Q: The target is a SnoaL-like domain-containing protein: MSEFATPRAVFQRLIDGVTARRPDGLPQLYAEDAVVVHPFAHPASRLEGREALRAHFARLETLPVEMKARNVVVHQTADPEVIVAEFEYAGRNTETGRDFVVPNVFVMRVRGGRIVESRDYAHHQAFEEAMA

The starting nanobody, numbered sequentially rather than by an antibody scheme, is: EVQLLESGGGEVQPGGSLRLSCAASGFTGSVTALSWYRQAPGKQREWVSVILENGSTLYAESVKGRFTISRDNAKNTLYLQMSSLRAEDTAVYYCVRVMATLIGDYQVGRTYWGQGTLVTVKP

Co-folded model of the target and the binder:
């Protein structure tokens, strides 16, 4: 019997780590050669490999924010490796006091307890406006 | 063509020090991150440290306070200063470089690996 974390459990660890502002373990949630795409970023972005993701998460740690995940709904698809997660980050710019809500939908494949690919449909513009 | 060439490995007694270097050439685009990984015999490759384009650094807990990552932009060289070395630090150390390049409509982040340099800390 497999002892690997489920896709839902891995996703939950991801959002918990992001909102706890202690992202040390976040790159380890991903396969070494994982691919993450942010289709709604401007320009759209594609991060290839765990180190690109480490850089991404480390950069987020430098931002003046506090936030929580809320309204989390995880849909298990017919493919046991694939989930669709709907959620939002709700938070505040700690330098300006501006509040924000950033809706997200992630389409994520988890294999062997690690994310191997993900399409992260985030409302990047809402976040960028709050950080302006 | 791109190259990452590590150097500075060798044998050292417990408590000793070494400085690893990684010279980069042939890369185009923007550097987003530079990292060190290591792999001990029979073990999984593990992350050691990263330095971001903005100068921020992070370290694995097992090396905090003992290892220092730095870079020299003029020489296009990444460094890892290792001190207070222990037997469990024995591993092949790999230089890792993350580049960002606009390809079509996408900003693509890609990771490049060096060939590694062996560090042996005697028991």

A: All structures and binding effects here are predictions, not measurements, and may be mistaken.

Q: What does T111P, in the binder's CDR3, do?

A: It is predicted to weaken binding greatly. The binder's Thr111 hydrogen-bonds to the backbone of target Glu48 and rests against target Glu51. With proline, the nanobody has no reliable placement. Proline lacks the hydroxyl and restricts the backbone, which this particular design may be unable to absorb.

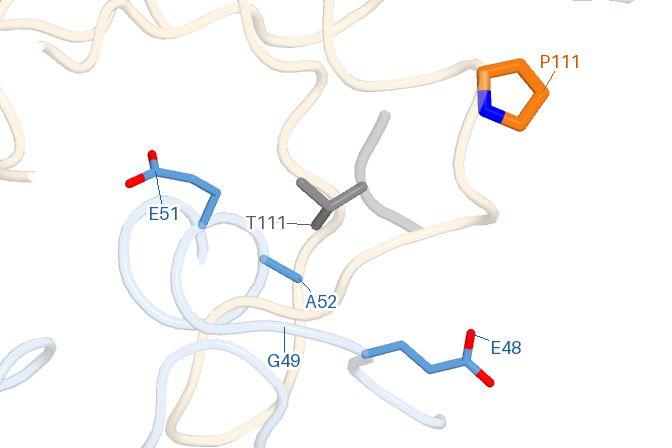
T111P overlaid on the earlier pose, with the old side chain gray, the new one orange, and target Glu48, Gly49, Glu51 and Ala52 blue. The close-ups each come from a single predicted structure, whose polar contacts are dashed; the description keeps to bonds found in a majority of the models.

Q: What about V98W, earlier in CDR3?

A: This variant ranks far lower than the start. The binder's Val98 sits against Glu51 and Ala52 on a target helix. Tryptophan is probably too bulky for that space, though no trustworthy complex emerges to show a clash.

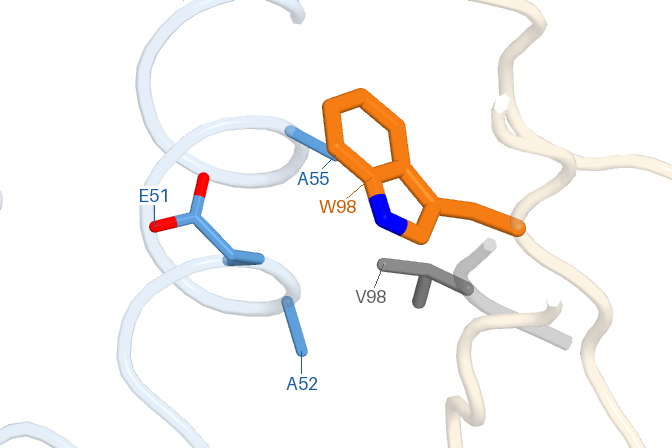
V98W beside target Glu51, Ala52 and Ala55.

Q: How does the CDR3 pair Q107Y+R110A fare?

A: Predicted affinity decreases sharply. In the start, binder Gln107 makes backbone hydrogen bonds with target Ala44 and Arg46, while binder Arg110 forms a salt bridge with target Glu48. Alanine cannot keep that charge pair, a plausible cost, but the variant's binding mode is uncertain and neither change is tested alone.

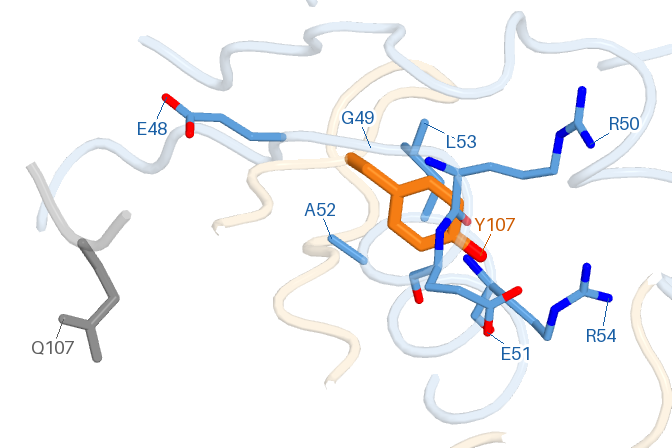
Q107Y overlaid on the earlier pose, with target Glu48 through Arg54.

Q: And V98K+R110H, in the same loop?

A: It is predicted to bind much worse, with no dependable pose. Lysine puts a long, charged chain where binder Val98 fits against target Glu51 and Ala52. Histidine, shorter than arginine and mostly neutral, is unlikely to preserve the salt bridge to target Glu48. Either change could be responsible.

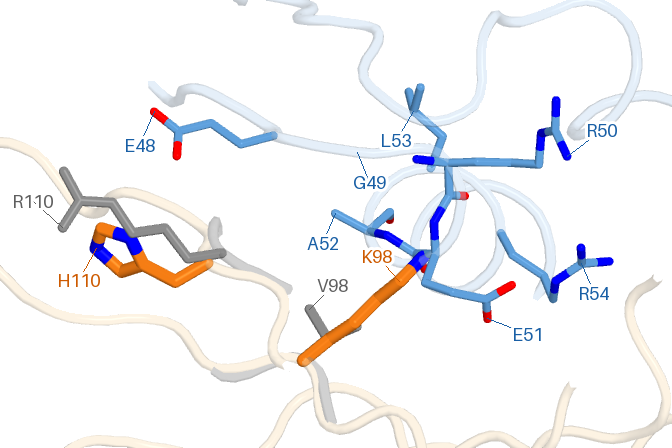
V98K+R110H superimposed on the earlier pose, with target Glu48 through Arg54.

Q: What happens with Y106L, in the middle of CDR3?

A: It ranks lower than the start. The binder's Tyr106 lies against target Val37, Ala44 and Ser45. Leucine keeps the latter two but trades Val37 for Arg46, and the pose shifts. The longer aromatic side chain may be needed to reach Val37 and hold the loop in place.

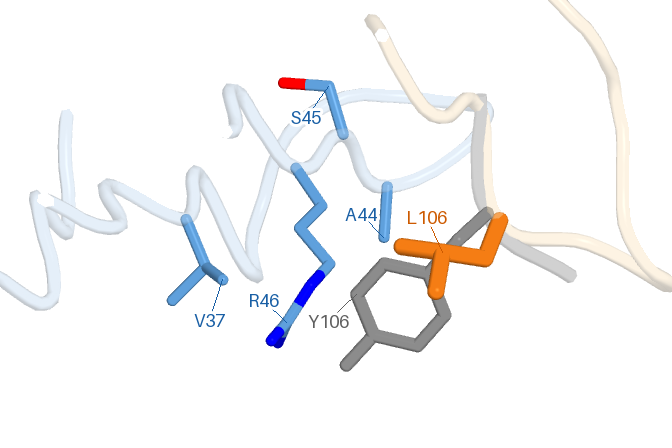
Y106L with target Val37, Ala44, Ser45 and Arg46.

Q: What comes of A33F+T111K, spanning CDR1 and CDR3?

A: The pair is predicted to diminish binding severely. Binder Ala33 only grazes target Ala55, and phenylalanine may not fit there. Lysine replaces binder Thr111, which contacts target Glu51 and the backbone of Glu48. A positive charge might seem suited to those acidic neighbours, but no convincing complex forms, and the two effects cannot be separated.

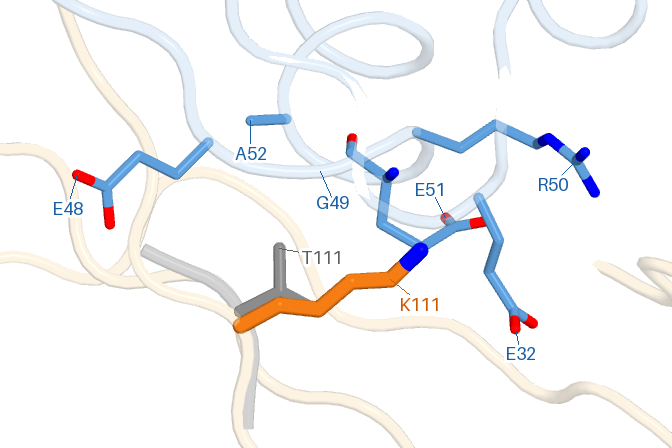
T111K overlaid on the earlier pose, with target Glu32 and Glu48 through Ala52.

Q: What does G109I do in CDR3?

A: It is predicted to strengthen binding, and this variant becomes the best design so far. Binder Gly109 pairs its backbone with those of Arg46 and Glu48 on a target strand. Isoleucine keeps these hydrogen bonds and adds packing against target Leu47 and Ala52. Its branched, hydrophobic side chain suits an extended backbone and appears to fill space between the target's strand and helix. Elsewhere, binder Glu53 gains a salt bridge with target Arg59.

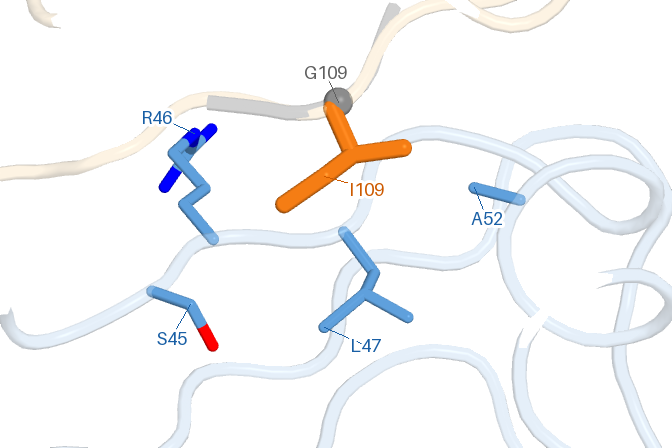
G109I beside target Ser45, Arg46, Leu47 and Ala52.

Q: With G109I carried forward, how does T111P fare?

A: It ranks far below the best design so far. Here binder Thr111 touches target Glu51 but no longer hydrogen-bonds to Glu48, so losing that bond cannot be the explanation. The proline variant cannot be placed reliably, and the contacts leave the reason open.

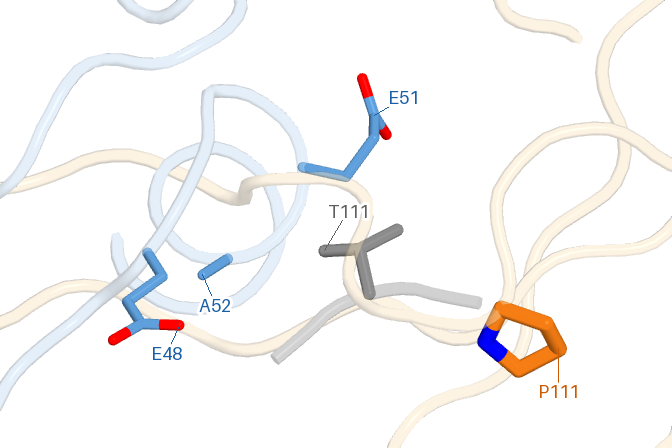
T111P superimposed on the earlier pose, with target Glu48, Glu51 and Ala52.

Q: What about D105L, also in CDR3?

A: Predicted affinity decreases steeply. Both the binder's Asp105 and its leucine replacement merely brush target Pro43 and Ala44, so the contacts do not explain the drop. Aspartate might help shape the CDR3 loop, but that is conjecture.

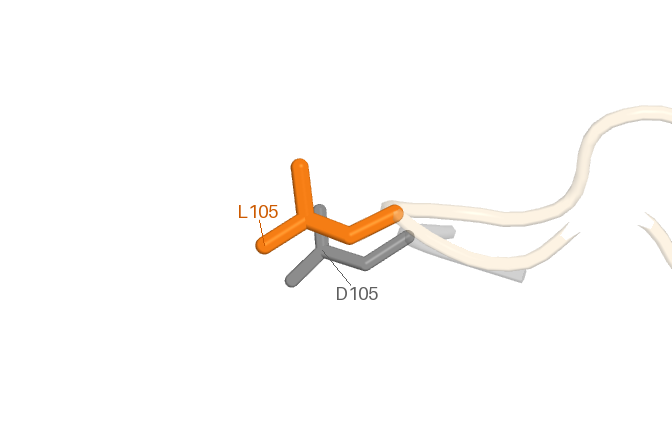
D105L, with no target residue near enough to be drawn.

Q: And I109V+T111P together?

A: This variant is predicted to bind far worse, and it adopts a different pose. Binder Ile109 pairs with the target strand and covers Leu47 and Ala52, whereas Val109 touches target Ala132 instead. Binder Pro111 has no consistent partner in place of threonine's contact with target Glu51. Since T111P alone is already costly in this background, the result says little about valine.

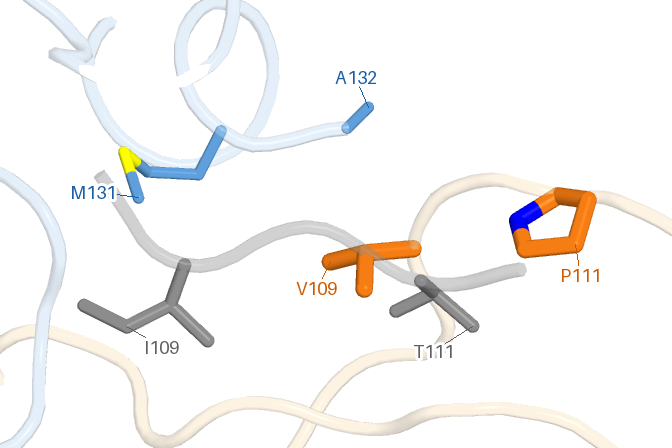
I109V+T111P with the old binder overlaid on the new pose, near target Met131 and Ala132.

Q: How does I109L+T111S compare?

A: It ranks much lower than the best design so far, and its placement is unresolved. Both changes look conservative, yet each removes a branch next to the backbone, a feature that favors extended chains. That could loosen binder position 109 on target Arg46, Leu47 and Glu48, or position 111 on target Glu51. Their shares are unknown.

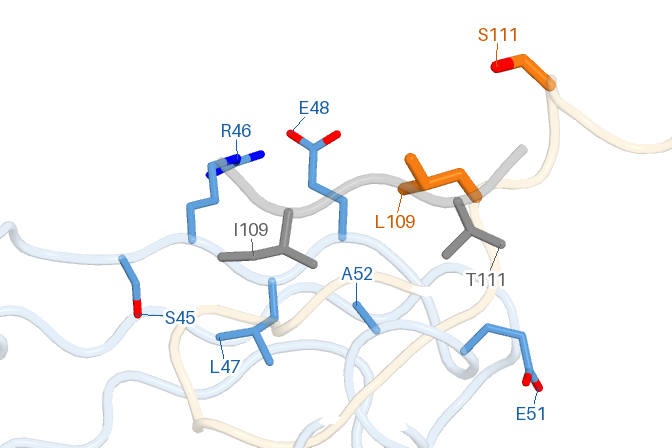
I109L+T111S overlaid on the earlier pose, with target Ser45 through Glu48, Glu51 and Ala52.

Q: What is the effect of V50K+L102I, in CDR2 and CDR3?

A: The pair is predicted to weaken binding markedly. Binder Val50 lightly touches target Ala58, and binder Leu102 leans on target Pro43. The variant yields no credible pose. Lysine may bring an unpaired charge to the interface, although the reshaped side chain at 102 could also contribute.

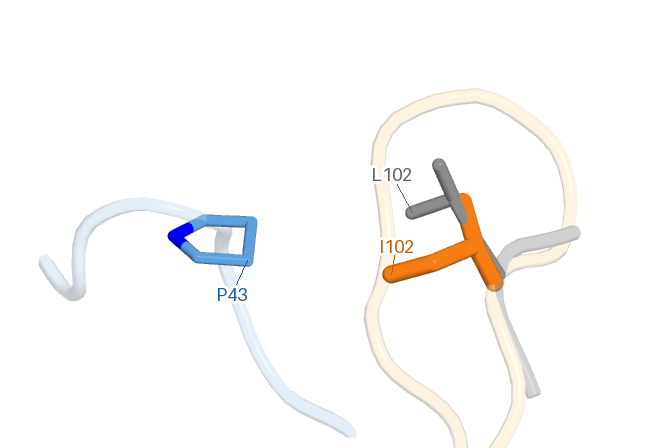
L102I next to target Pro43.

Q: What about V96K, at the base of CDR3?

A: It is predicted to bind much worse. Binder Val96 makes only marginal contact with target Glu51 in the best design so far. Lysine could in principle pair with that glutamate, but no reliable complex supports this. A nearby opposite charge probably helps little without room for the longer chain.

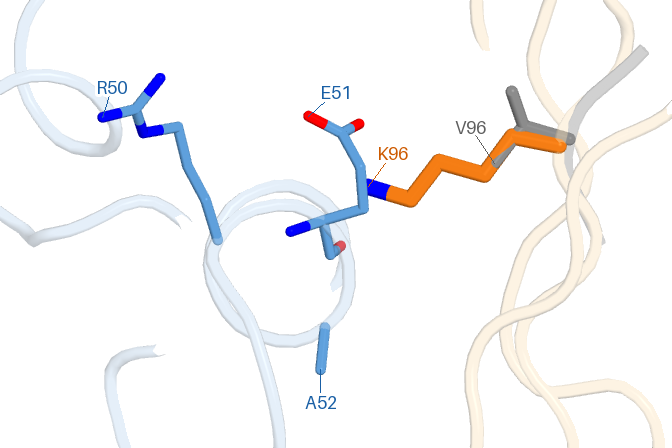
V96K superimposed on the earlier pose, with target Arg50, Glu51 and Ala52.

Q: What does T32Y do in CDR1?

A: It is predicted to boost binding, and joins G109I in the best design so far. Binder Thr32 hardly reaches target Ala55 and Arg59. Tyrosine packs against both, as well as Leu47 and His56, and hydrogen-bonds to His56. The ring seems to span a gap to the helix while offering a polar tip. Meanwhile, binder Val98 exchanges its contact with target Glu51 for one with Ala55.

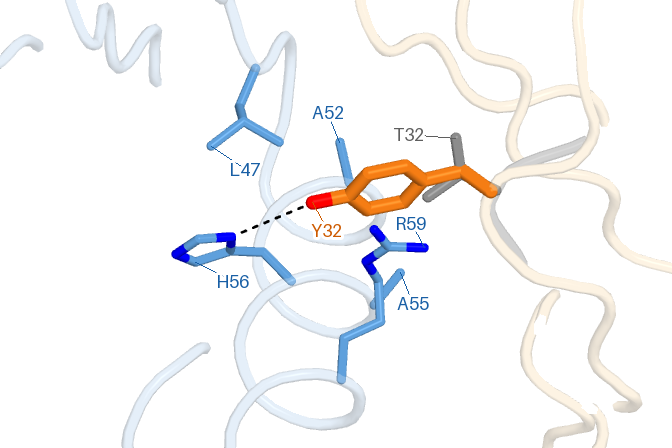
T32Y among target Leu47, Ala52, Ala55, His56 and Arg59.

Q: On that design, what does Q107T do in CDR3?

A: Predicted affinity is essentially unchanged, and the change is not kept. Like glutamine, threonine makes backbone hydrogen bonds with target Ala44 and Arg46 and touches Ser45. Those bonds need no particular side-chain group, which may explain the tolerance. Binder Tyr106 loses contact with target Val37 at no evident cost, so that contact alone probably does not explain the Y106L result.

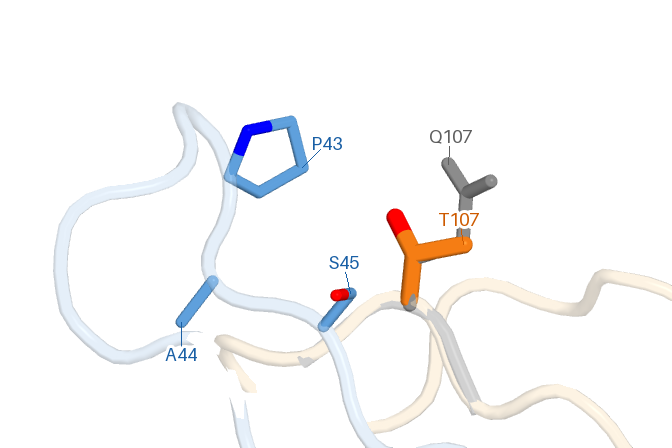
Q107T beside target Pro43, Ala44 and Ser45.

Q: How does Q107I+T111P fare?

A: It ranks higher, and both changes enter the best design so far. Binder Ile107 retains the backbone bonds and the Ser45 contact while adding target Pro43, a suitable nonpolar partner. Binder Pro111 rests on target Glu51, as threonine does. Some packing disappears: binder Tyr32, Val98 and Leu102 let go of target Leu47, Ala55 and Pro43, respectively.

Proline's effect evidently depends on context. Perhaps Tyr32 or Ile107 anchors the binder enough to accommodate it, but neither change in this pair can be credited alone.

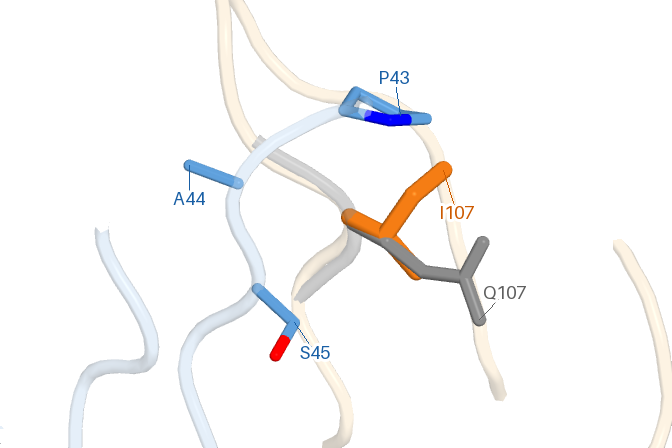
Q107I beside target Pro43, Ala44 and Ser45.

Q: From there, what happens with Y106S?

A: Predicted affinity decreases greatly, and no dependable pose remains. Serine is probably too small to cover the surface that binder Tyr106 occupies on target Val37, Ala44 and Ser45. Together with the leucine variant, this suggests a preference for a large aromatic side chain.

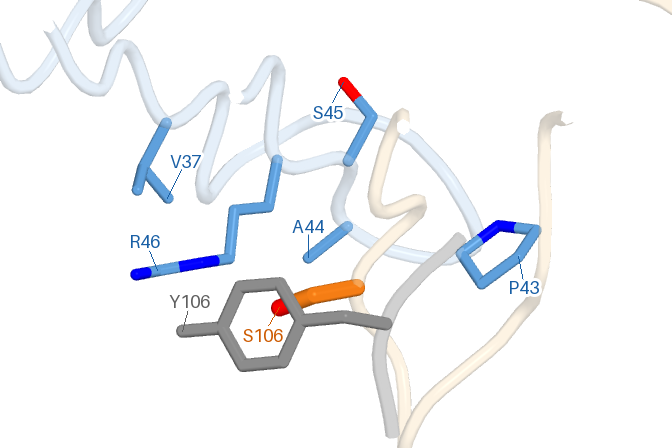
Y106S overlaid on the earlier pose, with target Val37 and Pro43 through Arg46.

Q: And I107D, at the neighbouring position?

A: It is predicted to diminish binding drastically, leaving the binding mode uncertain. Binder Ile107 lies against target Pro43 and Ser45 while its backbone pairs with Ala44 and Arg46. Aspartate is charged and poorly suited to strands, which may be why it fares badly where glutamine, threonine and isoleucine are accepted.

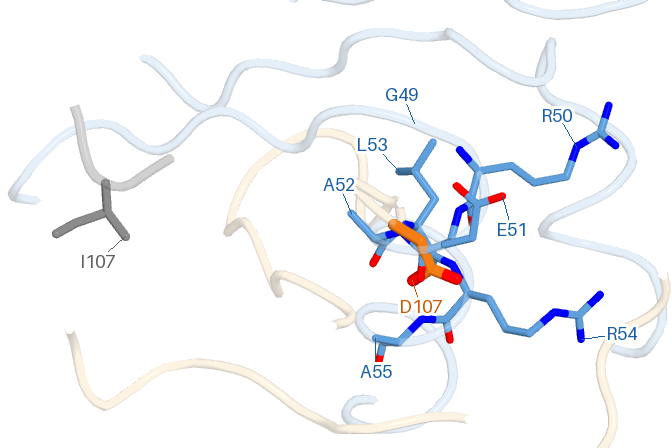
I107D superimposed on the earlier pose, with target Gly49 through Ala55.

Q: Which design ranks highest overall?

A: The one carrying T32Y+Q107I+G109I+T111P. It ranks far higher than the start and has a confidently predicted interface. Its sequence is: EVQLLESGGGEVQPGGSLRLSCAASGFTGSVYALSWYRQAPGKQREWVSVILENGSTLYAESVKGRFTISRDNAKNTLYLQMSSLRAEDTAVYYCVRVMATLIGDYIVIRPYWGQGTLVTVKP

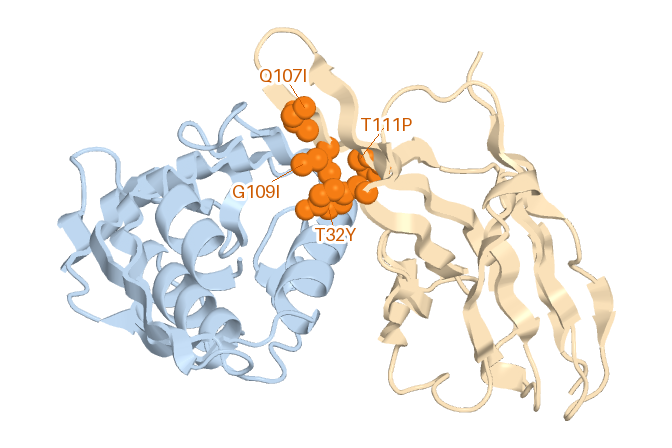
The whole final complex, with the target pale blue, the binder pale orange and the side chains that differ from the start as orange spheres.

Q: What does this target want from a binder?

A: The predictions favor a CDR3 that runs along target Ala44 to Glu48, held by backbone hydrogen bonds from binder positions 107 and 109. Isoleucine suits both, reaching target Pro43 and Leu47, respectively. Around them, the favored binder has aromatic Tyr106 over target Val37, Ala44 and Ser45, Val108 against target Arg46 and Glu48, and positively charged Arg110 paired with Glu48.

On the target helix, the predictions favor binder Tyr32 bonding to His56, and compact valines at binder positions 96 and 98 against Glu51 and Ala52. The binder's Tyr37, Trp47, Leu52, Leu58 and Trp113 add packing, and its Glu53 pairs with target Arg59, though no variant tests these.

The predictions disfavor tryptophan at binder position 98, lysine at 96, leucine at 105, smaller side chains at 106 and aspartate at 107. Proline at 111 calls for caution, since it ranks well only alongside the binder's Tyr32 and Ile107.